Student: What are we starting from?

Tutor: The target is a LAGLIDADG homing endonuclease domain-containing protein from a prokaryotic dsDNA virus: MFTKEQLEGIIVALANPEISIEKDDKQSIGYRIRLRIHFRAMNEDFILILKETLEEHGIDTYYRNREKETRPYPLLRITKVDNMFNLLKLIPKNLEWNRNFSSFLEVLTIVSNKHHLVQKGFDRIVEIKEEASGWRWCRWEIKKDLY

The starting design is a 75-residue minibinder: MSELERFFSPEVVEEARKLLEKVKKYMEKNKGVQIINDPMKLYFLLASVIAGKIDTKEFLKLLFGEERTEEILKQ

Predicted complex (target, then binder):
């Protein structure tokens, strides 16, 4: 089990928020928004201890021993909105959120309120994603005619 | 480094700085070892470990493995 202070440092350093915009003809906008937070490490024991620590804080995670053949490292994945909010609450209150976390929180709020299902909210998410160059964005499947 | 000084004593910050330089030097030599690519996030993590009373060496062993940790610390 990690201490709360160590967990805060681990979240700041190792949590990777990801925003994916994927083509989906079933959506009226033509796209769906997929939000994930990942933790990756070289050591499976680190990841399993982290999983237990997060579970003690009410955060459920999916463990995978590797993400894919080209990324053969163990990871934790968080996909549920409530777990993501609970994780973000563990970031130290006196630390200004880095740009990645504050931008992700805005997107998470839009999605949690279902505002991504209308053009204005969807457009805001696209704007945030375009401004966040250098983030670990897993897929860019938005075509130029999105706008 | 005003962000870390708001959270940690000067002794913790300096100890974390020294360790950060060793880890950065190791990762520059070993490009396949790059789980954390933001130096400021790594700095915060190392300071948190030092302040959190876990054995810093044991934490590094969890993060990098025993052999890599010993190479880092020998620098």
């Amino acid at each position: 089990m990690f201490t709360k202070e160590q967990l805060e440092g681990i979240i700041v350093a190792l949590a990777n928020p990801e925003i994916s915009i994927e083509k989906d003809d079933k959506q009226s906008i033509g796209y769906r928004i997929r939000l994930r937070i990942h933790f990756r490490a070289m050591n499976e024991d680190f990841i399993l201890i982290l999983k237990e620590t997060l579970e003690e804080h009410g955060i459920d995670t999916y463990y995978r021993n590797r993400e894919k053949e080209t990324r053969p490292y163990p990871l934790l994945r968080i996909t549920k909105v409530d777990n993501m909010f609970n994780l973000l609450k563990l970031i130290p209150k006196n630390l200004e959120w880095n740009r990645n976390f504050s931008s992700f929180l805005e997107v998470l709020t839009i999605v949690s309120n279902k505002h991504h299902l209308v053009q204005k909210g969807f457009d805001r998410i696209v704007e945030i994603k375009e401004e966040a160059s250098g983030w670990r964005w897993c897929r860019w499947e938005i075509k130029k005619d999105l706008y | 480094m005003s962000e870390l000084e708001r959270f940690f004593s000067p002794e913790v910050v300096e100890e974390a700085r020294k360790l950060l330089e060793k880890v950065k030097k190791y990762m520059e030599k070993n490009k396949g070892v790059q789980i954390i690519n933001d130096p400021m996030k790594l700095y915060f993590l190392l300071a948190s470990v030092i302040a959190g009373k876990i054995d810093t060496k044991e934490f590094l062993k969890l993060l990098f493995g025993e052999e890599r940790t010993e190479e880092i610390l020998k620098q």

Every structure and effect here comes from a computed prediction of the interface, not a measurement.

Student: How does it sit?

Tutor: The binder's third helix lays F44 and L45 against a target helix bearing G9, I10, V12 and A13. Its fourth helix sets F59, L62 and L63 against a greasy target patch around F2, F46 and I49. Binder F7 meets target L95, and binder I54, in a loop, meets target Q6.

Student: Is the L45Q/A51G mutant predicted to bind more tightly than the start?

Tutor: No, far less tightly, with no reliable pose. Glutamine puts a polar group where leucine covered target G9, I10 and A13. A51 hardly reaches the target, but glycine may loosen its helix, so either swap could be responsible.

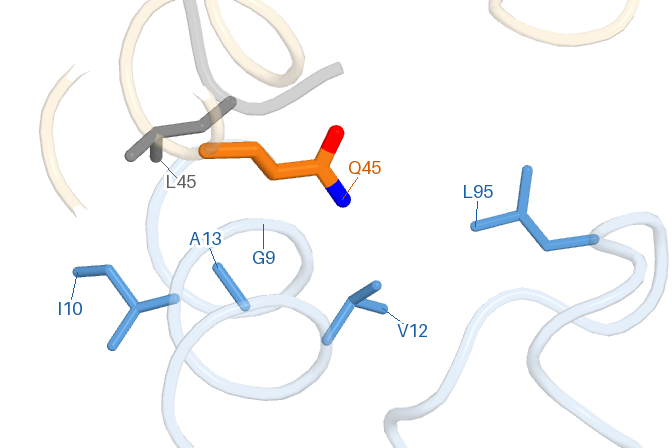
L45Q near target G9, I10 and A13, with the old side chain gray, the new one orange and target residues blue. The close-ups each come from a single predicted structure, whose polar contacts are dashed; the text follows the consensus of the predictions, so the two can differ.

Student: Is E28K/I54T an improvement or a regression?

Tutor: A large predicted improvement, making it the best design so far. I54 only leaned on target Q6, while threonine hydrogen-bonds to it and also touches target T3. A small polar residue plausibly suits this polar edge, though position 28, which makes no lasting contact, may also contribute.

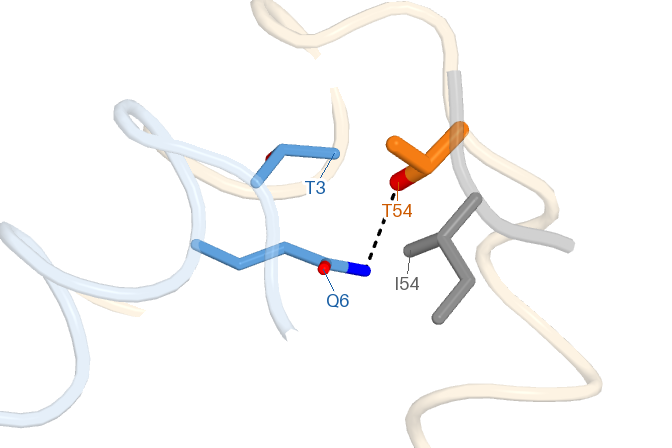
I54T with target T3 and Q6.

Student: With those swaps kept, does F44M/F59M weaken binding?

Tutor: Yes, greatly, in the prediction, and no dependable pose emerges. F44 lay across target G9, V12 and W97, and F59 against target F2, Q6, I10 and F46. Methionine is greasy too, but may not replace a broad, rigid ring.

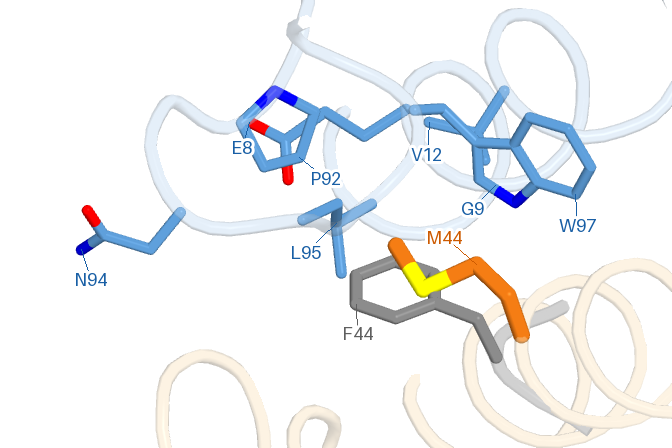
F44M with target G9, V12, L95 and W97.

Student: Does K41Y/F44K bind more tightly than the best design so far?

Tutor: No, it is modelled as binding far less tightly, in a shifted pose. Tyrosine keeps the contact with target A13 and adds V12 and a hydrogen bond to N98. But K44 holds none of the ring's contacts, probably because a charge suits that nonpolar surface poorly.

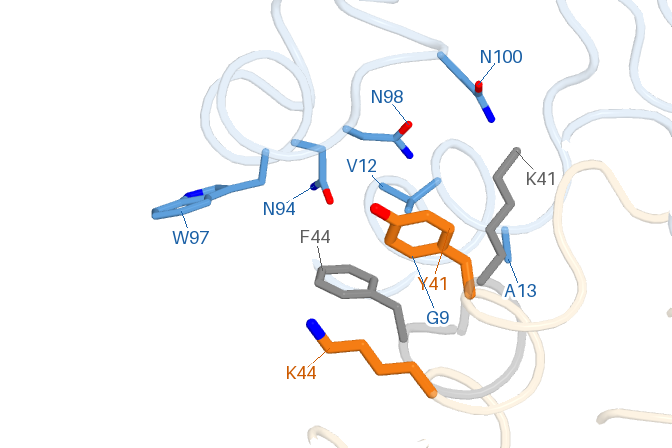
K41Y and F44K with target V12, A13, W97 and N98.

Student: Is G52R/T54H a gain or a loss?

Tutor: A large predicted loss, without a trustworthy pose. Both swaps add bulk near the start of the target helix, where G52 grazed E5 and T54 bonded to Q6. Crowding is one possible reason.

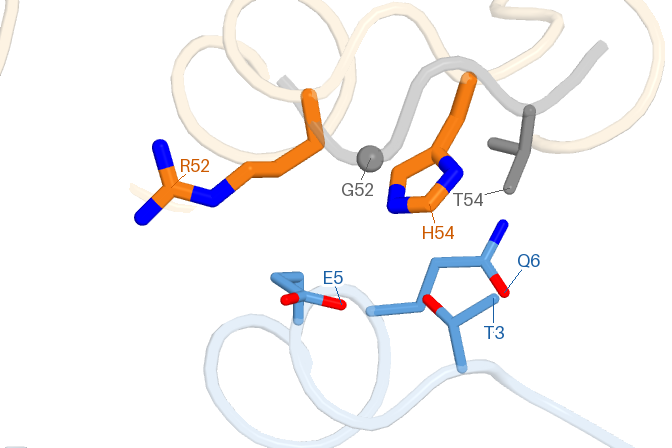
G52R and T54H with target T3, E5 and Q6.

Student: Does N37Q/L62D make a weaker binder?

Tutor: Yes, a much weaker one is expected. Q37 merely brushes target R139. D62 keeps the backbone hydrogen bond to target N43 but gives up leucine's contacts with F2 and I49, suggesting that this patch needs a hydrophobic side chain.

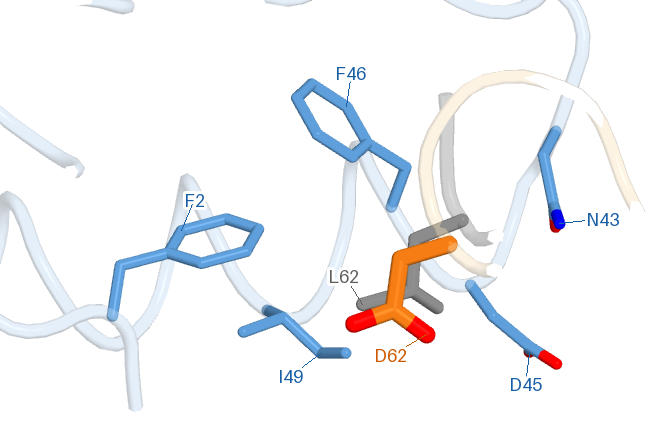
L62D with target F2, N43, F46 and I49.

Student: Does E3K/F7M tighten binding?

Tutor: No, predicted binding is about the same, so neither swap is kept. Position 3 only skims the target either way. Methionine trades the ring's contacts with target K93 and W97 for P92 and L95, apparently an even exchange.

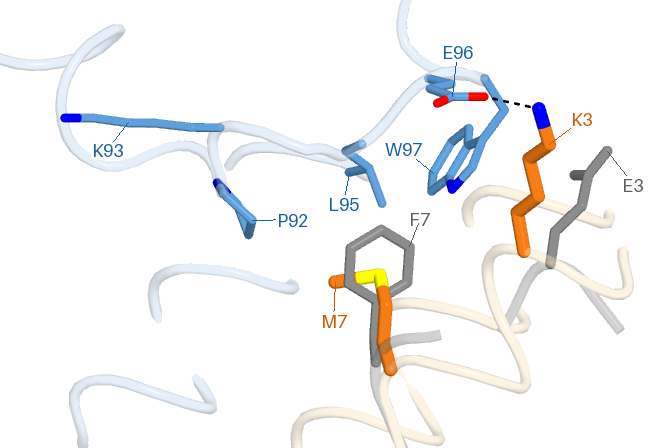
E3K and F7M with target residues P92 through W97.

Student: Is D38S/A47S a step forward or back?

Tutor: Forward, in the prediction, and it becomes the best design so far. Neither old residue had a lasting contact, and the serines add only a graze of target W137 by S38. Binder S48 gains a hydrogen bond to the backbone of target E5, so the benefit may be indirect.

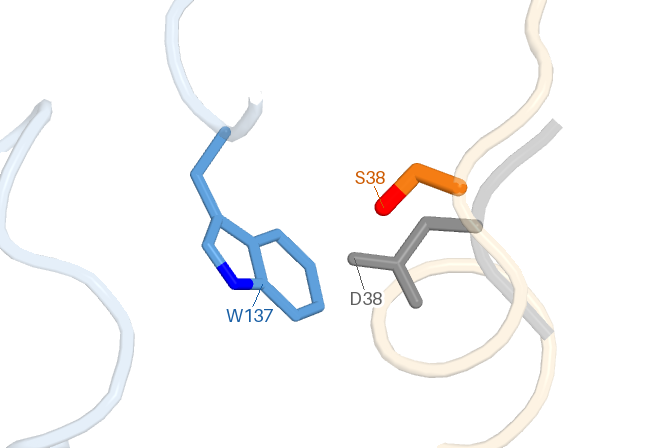
D38S with target W137.

Student: Building on that, does I35Y/S48R weaken binding?

Tutor: Yes, it is computed to be weaker. Tyrosine reaches target L14, R40, A41 and M42, where isoleucine had no stable contact, and arginine forms a salt bridge with target E8. Losing serine's bond to target E5 may matter, but the added contacts leave the decline largely unexplained.

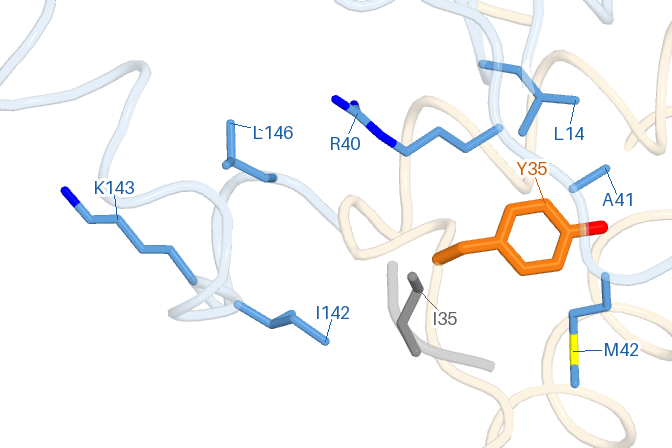
I35Y with target L14, R40, A41 and M42.

Student: Does F44V/S48W bind more tightly?

Tutor: No, far less tightly by prediction, and the pose moves. Valine scarcely reaches the surface F44 covered. Tryptophan lies on target E8, G9 and P92 in place of serine's hydrogen bond, but a ring there apparently cannot compensate.

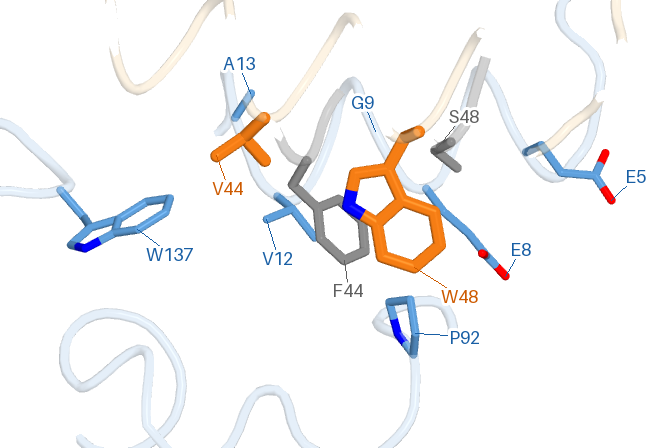
F44V and S48W with target E8, G9, V12 and P92.

Student: Is F44L/L63I an improvement or a regression?

Tutor: A large predicted regression. I63 still meets target F46. L44 keeps target V12 and W97 but loses G9 and L95, and binder L45 also slips off G9. Glycine has no side chain, so it may offer a flat surface that a ring covers better.

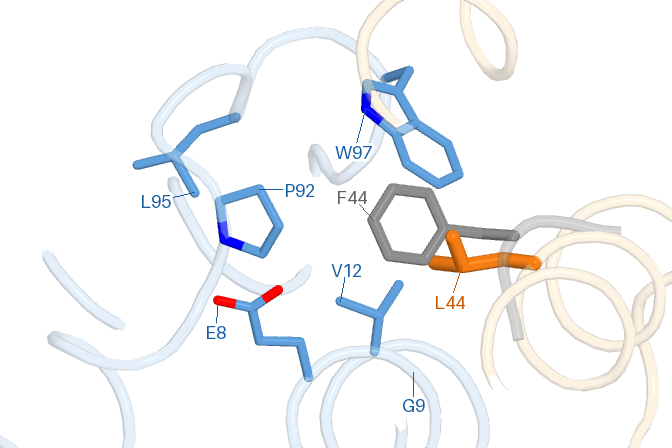
F44L with target G9, V12, L95 and W97.

Student: Is the E3L/F44L mutant a weaker binder?

Tutor: Yes, much weaker as modelled, with a displaced pose. Position 3 loses target W97, and L44 again misses target G9 and L95. Two declines sharing F44L point toward that swap, without isolating it.

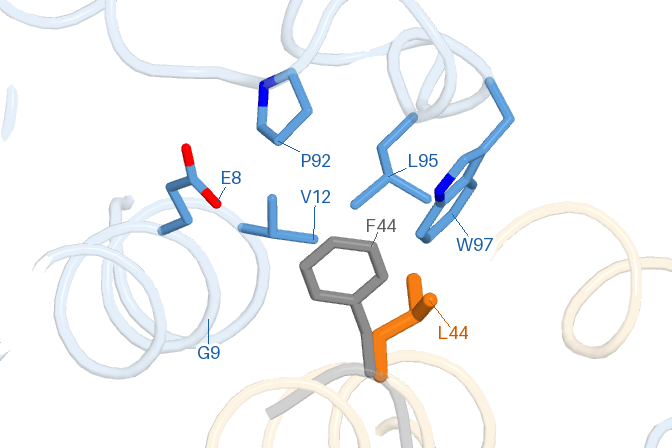
F44L with target G9, V12, P92, L95 and W97.

Student: Does F7L/Q34S bind more tightly?

Tutor: No, about as tightly in the prediction, so it is not kept. F7 rested on target P92 and L95, whereas leucine just brushes L95. S34 gains a contact with target I142. The ring at 7 seems dispensable.

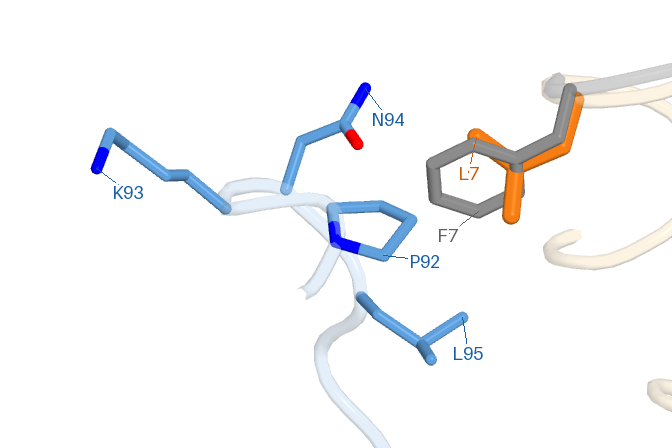
F7L with target P92 and L95.

Student: Is L45T/V49A better or worse?

Tutor: Far worse, as computed, with no reliable pose. V49 only grazed target Q6, so I suspect the threonine, which is shorter and more polar than the leucine covering target G9, I10 and A13.

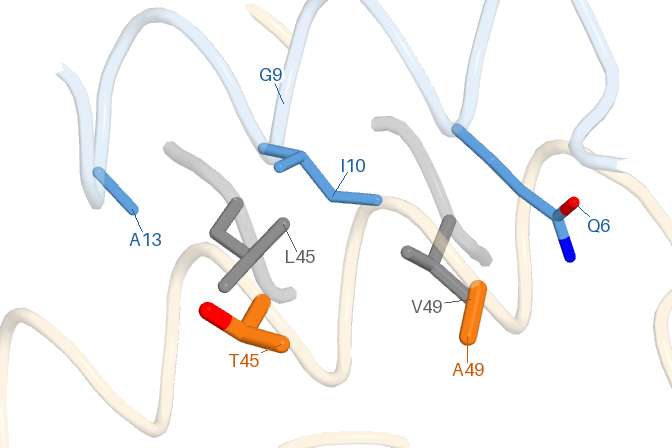
L45T and V49A with target Q6, G9, I10 and A13.

Student: Does F59M/L62F weaken binding?

Tutor: Yes, a large drop is predicted, and the pose is uncertain. F59 and L62 both pressed on target F2, with F59 also on F46 and L62 on I49. Both replacements are hydrophobic, so shape probably matters too.

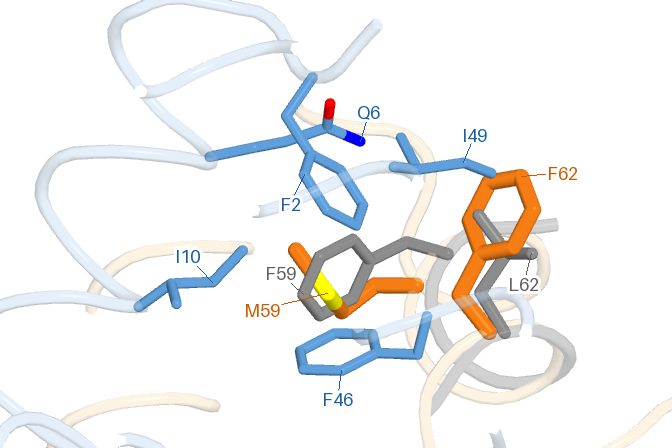
F59M and L62F with target F2, I10, F46 and I49.

Student: Does F7Q/L62D bind more tightly?

Tutor: No, it is expected to bind far less tightly. Glutamine keeps only a faint hold on target P92 and L95. D62 again retains the backbone bond to target N43 while losing F2 and I49, making it the likelier cause.

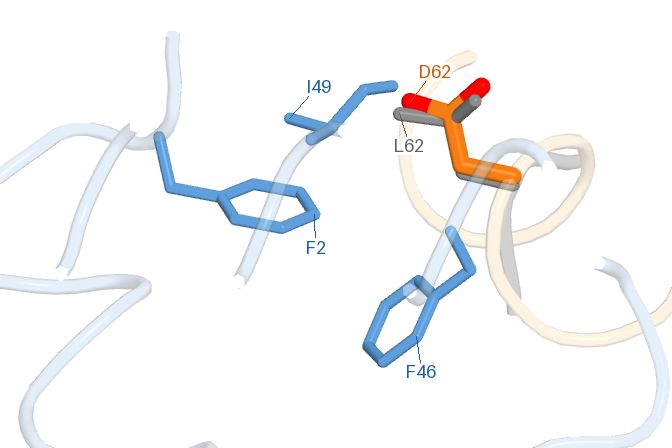
L62D with target F2, F46 and I49.

Student: Is R6H/K31R an improvement or a regression?

Tutor: Neither; it is predicted to perform on par and is not kept. Histidine trades arginine's salt bridge with target E96 for contact with W97, and position 31 has no lasting contact either way. That bridge seems replaceable.

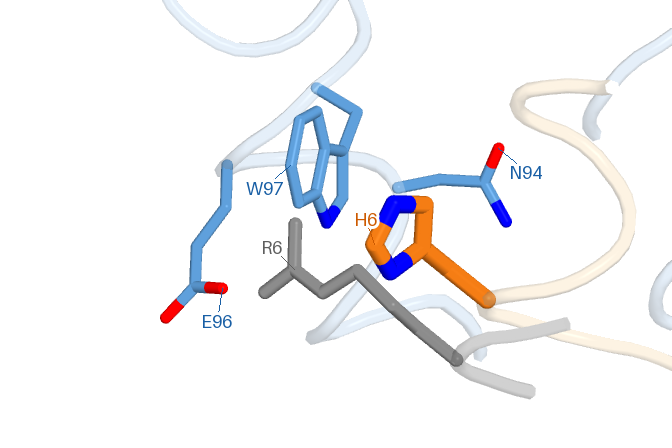
R6H with target N94, E96 and W97.

Student: Which design comes out best?

Tutor: The one carrying E28K/D38S/A47S/I54T, with a confidently modelled interface and far better predicted binding than the start: MSELERFFSPEVVEEARKLLEKVKKYMKKNKGVQIINSPMKLYFLLSSVIAGKTDTKEFLKLLFGEERTEEILKQ

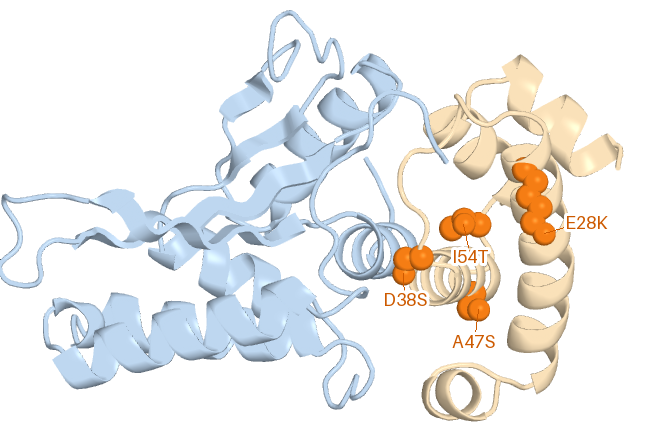
The final complex, with the target pale blue, the binder pale orange and side chains that differ from the start as orange spheres.

Student: So what does this target want from a binder?

Tutor: The predictions favor two well-fitted hydrophobic clusters. One has an aromatic ring at binder position 44 over target G9, V12, L95 and W97, beside leucine at 45 over G9, I10 and A13. The other has phenylalanine at binder 59 and leucine at 62 against the target's F2, F46 and I49 patch.

At the edge, they favor small polar binder residues: threonine at 54, near target T3, and serine at 48, bonded to the backbone of target E5. Binder positions 6 and 7 look more forgiving.

They argue against charged, polar or differently shaped side chains in either cluster, and against bulk at binder 48, 52 and 54. Since the swaps all come in pairs, each single-position preference remains an inference.